The binder covered a mostly β-strand surface on the FKBP-type PPIase domain of trigger factor from Koribacter versatilis, where exposed aliphatic and aromatic side chains were bordered by loops bearing charged residues. All structures and outcomes here came from computational prediction, and none from experiment.

Target sequence: GDFVQISFEGRDKSDPEAKPVEVPSIMVELGGSNTVQEFTENLRGTKAGDEKTFDVVYPADYGDQRLAGKSVEYHVSVKSLKKKIFP

Starting minibinder, 82 residues: SNPGNQIFSLKEVDTLMAFMLRVVAGKDVADVLKDFNLSDVRVVRRVVRSMRYSPDVKSPRRLALFDELLKPLSATERRLAQ

Structure prediction before any mutation:
Amino acid sequence: GDFVQISFEGRDKSDPEAKPVEVPSIMVELGGSNTVQEFTENLRGTKAGDEKTFDVVYPADYGDQRLAGKSVEYHVSVKSLKKKIFP
Amino acid sequence: SNPGNQIFSLKEVDTLMAFMLRVVAGKDVADVLKDFNLSDVRVVRRVVRSMRYSPDVKSPRRLALFDELLKPLSATERRLAQ
Repeated sequence: GDFVQISFEGRDKSDPEAKPVEVPSIMVELGGSNTVQEFTENLRGTKAGDEKTFDVVYPADYGDQRLAGKSVEYHVSVKSLKKKIFP
Repeated sequence: SNPGNQIFSLKEVDTLMAFMLRVVAGKDVADVLKDFNLSDVRVVRRVVRSMRYSPDVKSPRRLALFDELLKPLSATERRLAQ
């Protein structure tokens, strides 16, 4: 999938007193199975300067049990997007 | 490309979030590590290292947090992560 350079915050909606997780910059490859689709769906087709806010509700049977059942609000700022050139 | 690949999968973002949500909730590292093996910890540290050395990160507070997360695990912490 495409590559996106982003910063984001993630806040556990069930724990309002916790500070958000802050991720100031990472490059992420969009797509893949066995992950929640909200990142890919919200970030595909974006461009530098775009901002997205979306909730992820991790299913109770999510593959990573450490996230299963959590509800997280993500606020994402897109720094750049690059298309994957090879299959 | 480089041995320290700077591109992460969404599965690796999941691992980071699983770890960091617990850290920001104030849980003891020893308790957090019970749910993370050393491979997971290495993923978290690779992401944190990528952020630490990003040219866009200049906040002393964020740099101090990332430096703390990059400290070597104690022998006890390594055993708990097994």

The binder met this surface through its first helix, the loop before it, and parts of the later helices and loops. Each candidate was made from, and compared with, the best design so far, called the parent.

The first candidate combined M17R and D35I. Binder M17, in helix 1, had rested against target F8, V21 and Y74, while binder D35, in helix 2, had touched target R66 and hydrogen-bonded to it through its own backbone. The candidate scored far below the parent, and no reliable complex was predicted. Burying a charge among hydrophobic side chains was a plausible cause, although D35I may have contributed.

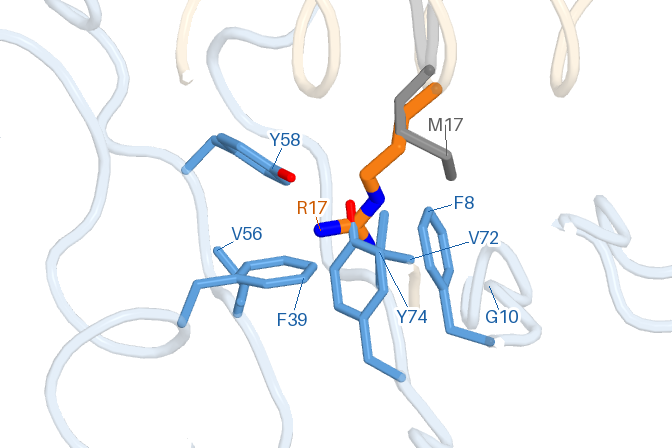
M17R is overlaid on the parent's pose near target F8, F39 and Y74, with the old side chain gray, the new one orange and target residues blue. These views use one predicted model apiece and draw its polar contacts as dashes; some don't hold up in repeat predictions, and the text doesn't count them.

R62H changed a binder arginine in helix 4 that had formed a salt bridge with target E22 and leaned on target P24. The predicted effect was positive, and this candidate became the parent. Histidine hydrogen-bonded to E22 and stayed against P24, while binder F8 gained contact with target I26. A shorter, less flexible polar side chain may have served the same partners at a lower cost in ordering.

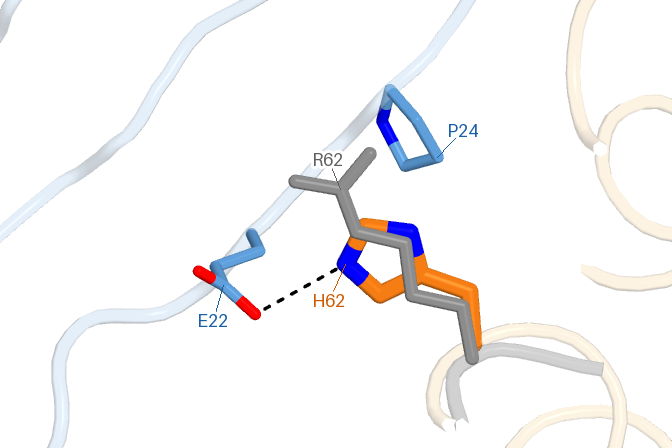
R62H is shown beside target E22 and P24.

T15I replaced a helix 1 threonine that had only grazed target D64 and R66. The candidate scored level with the parent and was set aside. Isoleucine was just as peripheral, which probably explained why the loss of polarity mattered little.

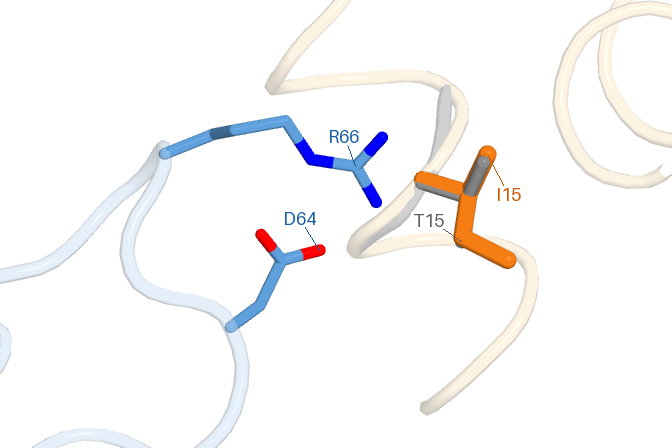
T15I is shown near target D64 and R66.

L21F came with D56N. Binder L21, in helix 1, had touched target V21, and the binder's loop residue D56 had made a hydrogen bond to target S25 and a salt bridge to target K79. The pair was computed to be neutral, so the parent stayed. Phenylalanine spread over target G10, D12, V21, L67, K70 and V72, but asparagine merely brushed target Q5 and S25, and binder M17 lost target Y74. Gains and losses may have cancelled.

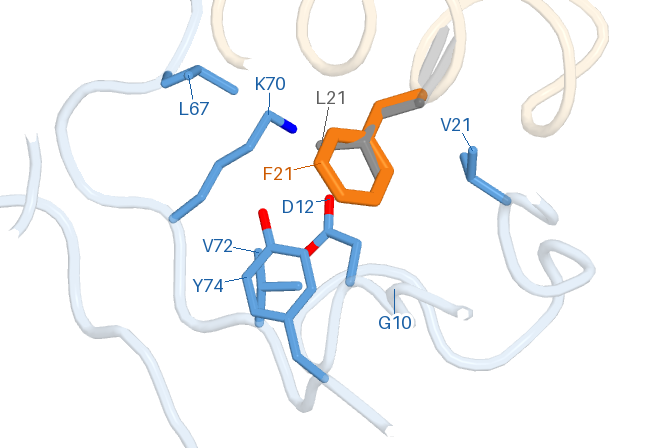
L21F is shown among target residues including D12, V21, L67, K70 and V72.

S9W and V57N both altered binder loops, where S9 had skimmed target V28 and V57 had lain against target P24. This candidate underperformed in silico and was dropped. Tryptophan hardly reached target E29, and asparagine remained on P24. Binder D56 added packing against target K79, while binder V13 left target V28. A polar amide against proline, or a large ring with little to cover, could have been responsible.

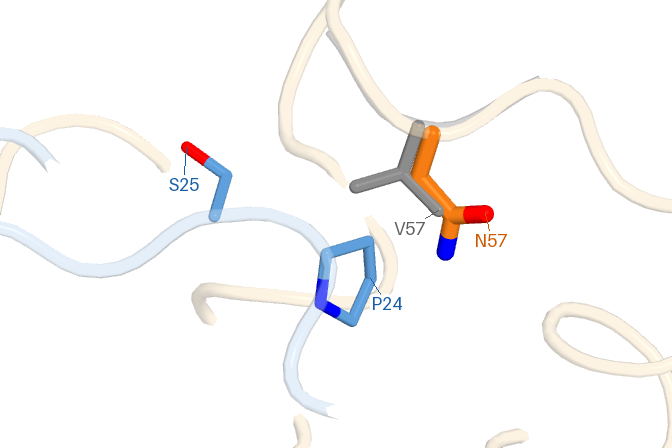
V57N is shown next to target P24 and S25.

F8L changed the loop before helix 1, where binder F8 had pressed against target I26 and made backbone hydrogen bonds with target M27 and E29. The mutation was computed to be unfavorable and was not kept. Leucine preserved the backbone pairing but lost I26. Elsewhere, binder L16 met target V23, and binder S54 lost its hydrogen bond to target S25. The aromatic ring apparently supplied packing that the smaller leucine could not.

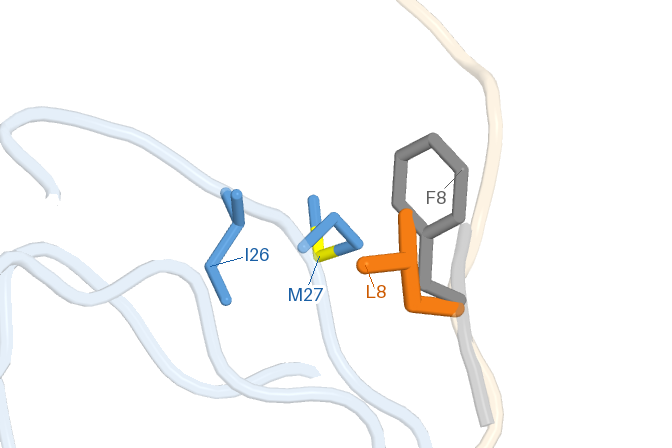
Binder mutation F8L is shown with target I26 and M27.

D14H was paired with H62F. Binder D14, in helix 1, had hydrogen-bonded to target Y62 and touched target L67, while binder H62 had engaged target E22 and P24. The predicted effect was negative, leaving the parent in place. The new histidine contacted target V36 and F39 and hydrogen-bonded to target Y58, and binder V13 reached target F8. Phenylalanine lay against E22 and P24 with no hydrogen bond, and the bond from binder S54 to target S25 also vanished. Leaving the glutamate beside a nonpolar ring may have hurt, but neither mutation was tested alone.

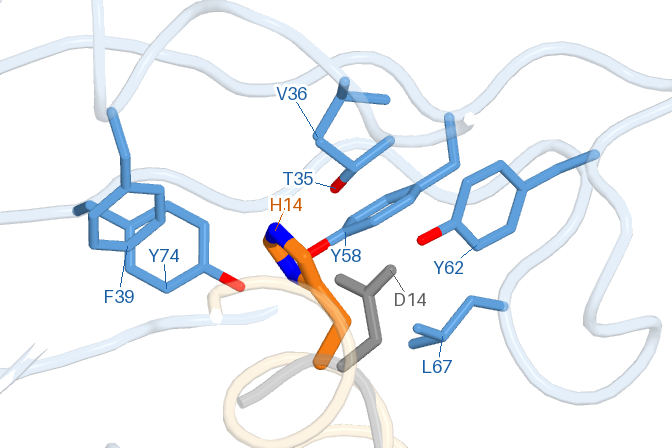
D14H is shown among target residues including V36, F39, Y58 and Y62.

D14M and V24Q both fell in helix 1, where D14 had contacted target Y62 and L67, and V24 had contacted target K19 and V21. Together they made no appreciable predicted difference and were not retained. Methionine traded the Y62 hydrogen bond for packing among target V36, F39, Y58 and L67. Glutamine added hydrogen bonds to the backbone of target K19 and P20. Binder V13 gained target F8, while binder M51 lost target P24, suggesting an exchange of comparable interactions.

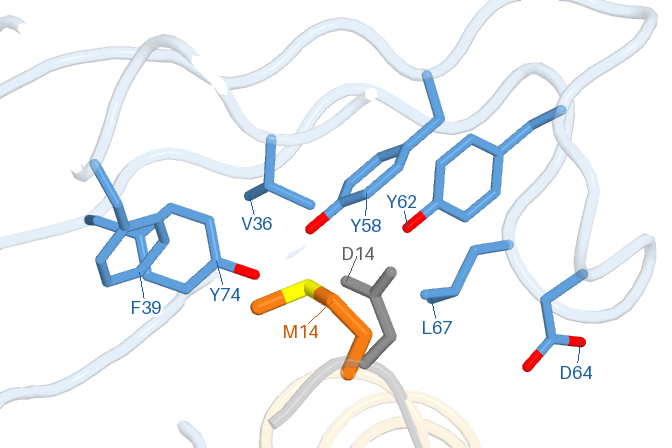
D14M is shown with target residues including V36, F39, Y58, Y62 and L67.

Q6M altered a binder loop residue that had made only glancing contact with target M27. The predicted effect was negligible, and the parent stood. Methionine came no closer, so this position probably lay too far out for added hydrophobicity to help.

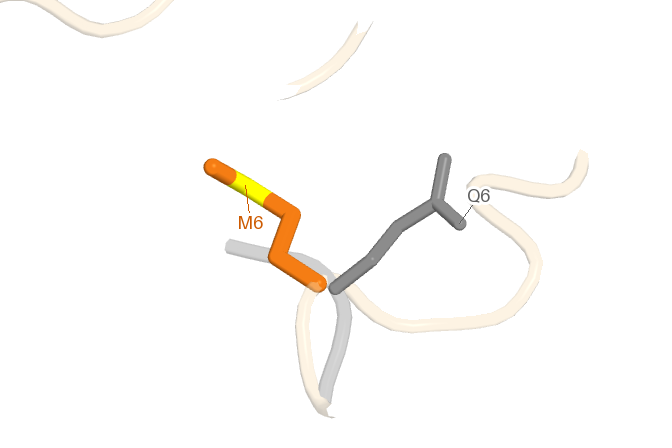
Q6M is shown with no target residue near enough to be drawn.

M20L accompanied D35Y. Binder M20, in helix 1, had rested on target V21, and binder D35 had lain against target R66. The candidate scored below the parent and was discarded. Both new residues kept those partners, including the backbone hydrogen bond to R66. Binder A18 lost R66, while binder L16 and V47 gained target V23 and I26, respectively. These contacts did not clearly explain the decline.

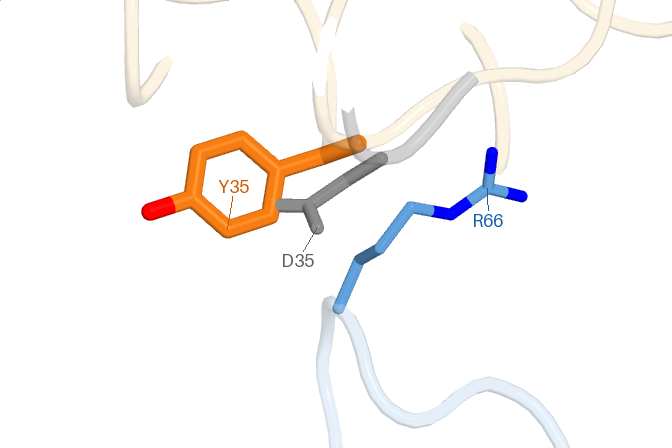
D35Y is shown beside target R66.

M51L and H62Y changed residues around target P24. Binder M51, in helix 3, had covered it and target V23, while binder H62 had touched it and hydrogen-bonded to target E22. The pair was computed to be strongly unfavorable and was rejected. Leucine contacted target V23 and S25, and tyrosine met E22 without a hydrogen bond, so neither held P24. Binder R61 also approached the like-charged target K19, and binder S54 lost its bond to S25. Uncovering the proline while disturbing nearby polar contacts was a likely cause.

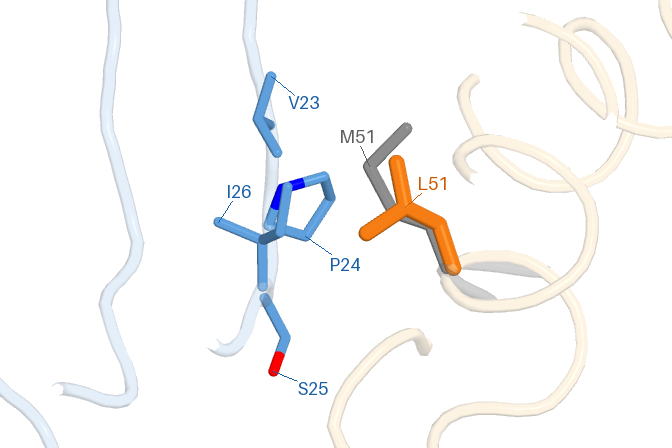
M51L is shown along target V23, P24, S25 and I26.

R22Y and D40P replaced partners of target R66. Binder R22, in helix 1, had hydrogen-bonded to its backbone, and binder D40, in helix 3, had formed a salt bridge with it. This candidate underperformed by a wide margin in silico and was dropped. It could not be placed on the target with confidence. Proline removed a complementary charge and may have distorted the helix, although losing the binder arginine could also have mattered.

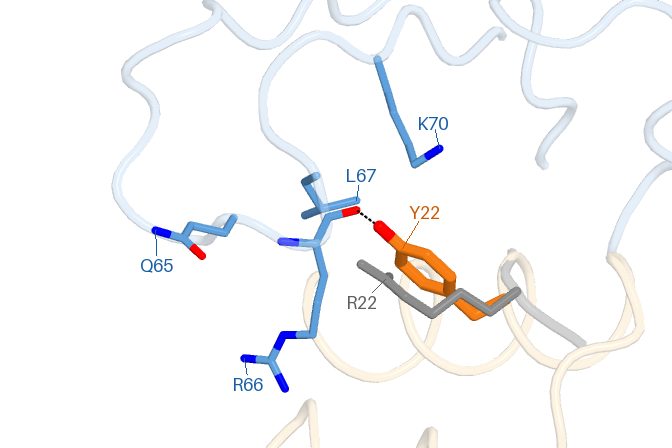
R22Y is shown near target Q65, R66, L67 and K70.

L10G was combined with S54N. Binder L10, in helix 1, had nestled against target V28, T35 and F39, and the binder's loop residue S54 had hydrogen-bonded to target S25. The candidate scored about even with the parent, which was retained. Glycine made only faint contacts, asparagine kept the S25 bond, and binder D56 lost its salt bridge to target K79. New packing of binder V13 on target F39 and binder V47 on target I26 may have compensated.

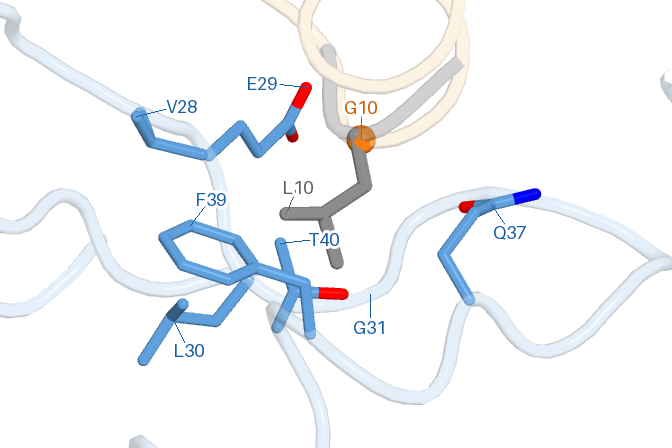
L10G is shown with target residues including V28, E29, F39 and T40.

L21M replaced the helix 1 leucine that had touched target V21. It was computed to be neutral and was not adopted. Methionine additionally reached target D12, K70 and V72, and binder M17 gained target G10. As with phenylalanine here, wider contact brought no evident benefit, perhaps because part of the added surface was charged.

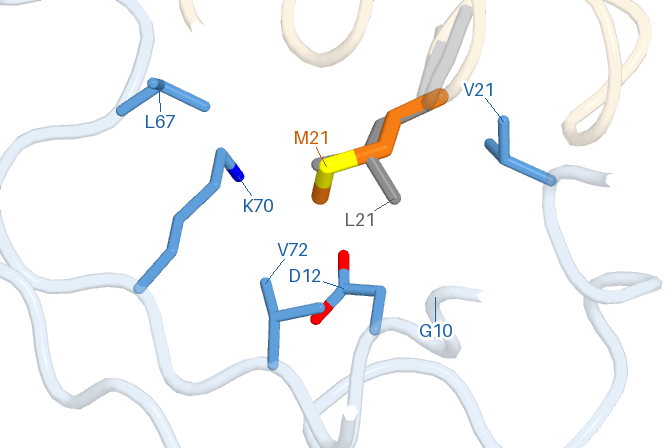
L21M is shown among target residues including D12, V21, K70 and V72.

F8K and L21K put lysines where binder F8 had covered target I26 and paired with the target backbone, and where binder L21 had touched target V21. The predicted effect was strongly negative, and the parent stayed. No dependable binding arrangement emerged. Both sites had held nonpolar side chains in every other candidate, so the cost of stripping water from a charge at either one was a reasonable explanation.

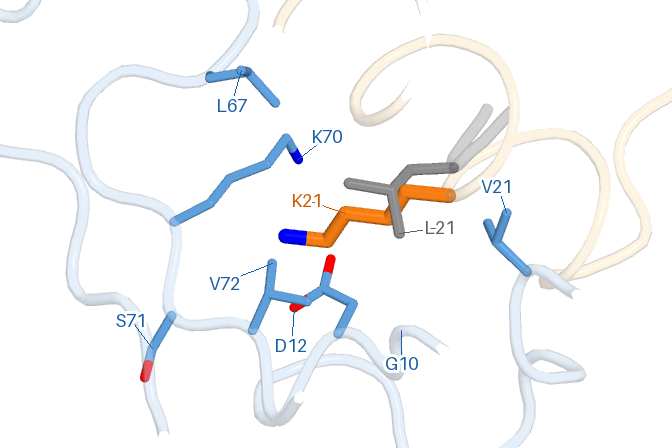
L21K is overlaid on the parent's pose near target D12, V21, L67, K70 and V72.

V24Y came with T76A. Binder V24 had contacted target K19 and V21, whereas binder T76, in helix 4, had no consistent target partner. The candidate outperformed the parent in silico and replaced it. Tyrosine lay along target K19, P20, V21 and E22, with a backbone hydrogen bond to K19, while alanine stayed off the interface. Binder D14 gained a hydrogen bond to target T35, although binder R22 neared the like-charged target K70. The ring's broader packing may have helped, but an indirect effect of T76A was also possible.

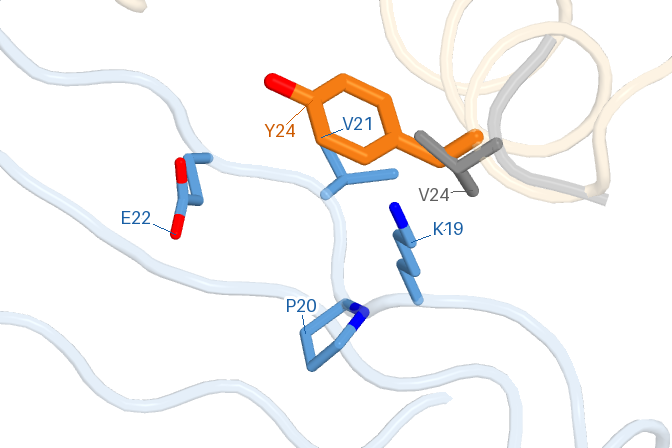
V24Y is shown along target K19, P20, V21 and E22.

Y24V and S54N removed that binder tyrosine from target K19 through E22 and replaced binder S54, which now only skirted target S25. The candidate scored on a par with the new parent and did not displace it. Valine kept K19, P20 and V21 but lost E22 and the backbone bond. Asparagine hydrogen-bonded to S25, while binder D56 lost its links to target S25 and K79. Either asparagine offset the losses or tyrosine mattered less than its contacts suggested.

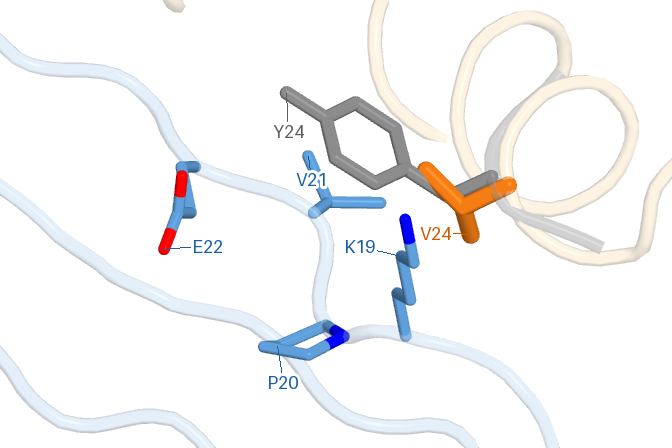
Y24V is shown beside target K19, P20, V21 and E22.

The best design overall carried R62H, V24Y and T76A. It scored far above the start, and its interface was predicted with confidence.

Final sequence: SNPGNQIFSLKEVDTLMAFMLRVYAGKDVADVLKDFNLSDVRVVRRVVRSMRYSPDVKSPRHLALFDELLKPLSAAERRLAQ

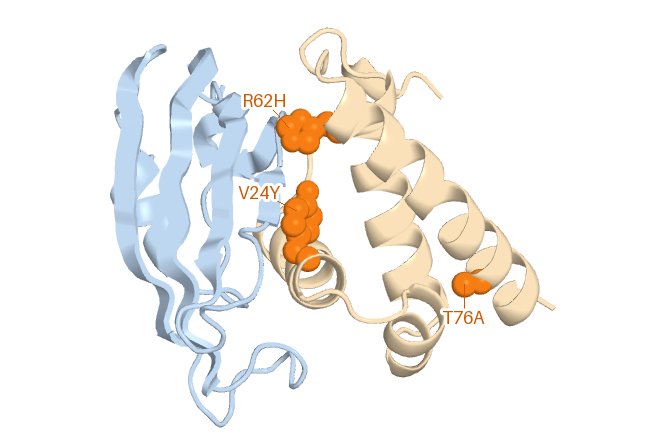
The final complex is shown with the target pale blue, the binder pale orange and side chains that differ from the start as orange spheres.

Taken together, the predictions favored a hydrophobic center with matched polar contacts around it. Binder position 8 did best with an aromatic ring over target I26 and its backbone paired to the target strand. Nonpolar binder M17, M20 and L21 surrounded target V21, while binder M51 and V57 covered target P24. At binder position 62, the clearest single gain came from histidine, which could both touch P24 and hydrogen-bond to target E22. The favored designs also kept binder R22 and the acidic D40 around target R66. Tyrosine suited binder position 24, although its own contribution remained uncertain.

Binder positions 6 and 15 tolerated change, and larger nonpolar residues at position 21 added contact without predicted benefit. With the caution that the evidence came from paired mutations, the predictions argued against positive charges at binder positions 8, 17 and 21, proline in place of the binder's D40, and changes that uncovered target P24 or removed the hydrogen bond to target E22.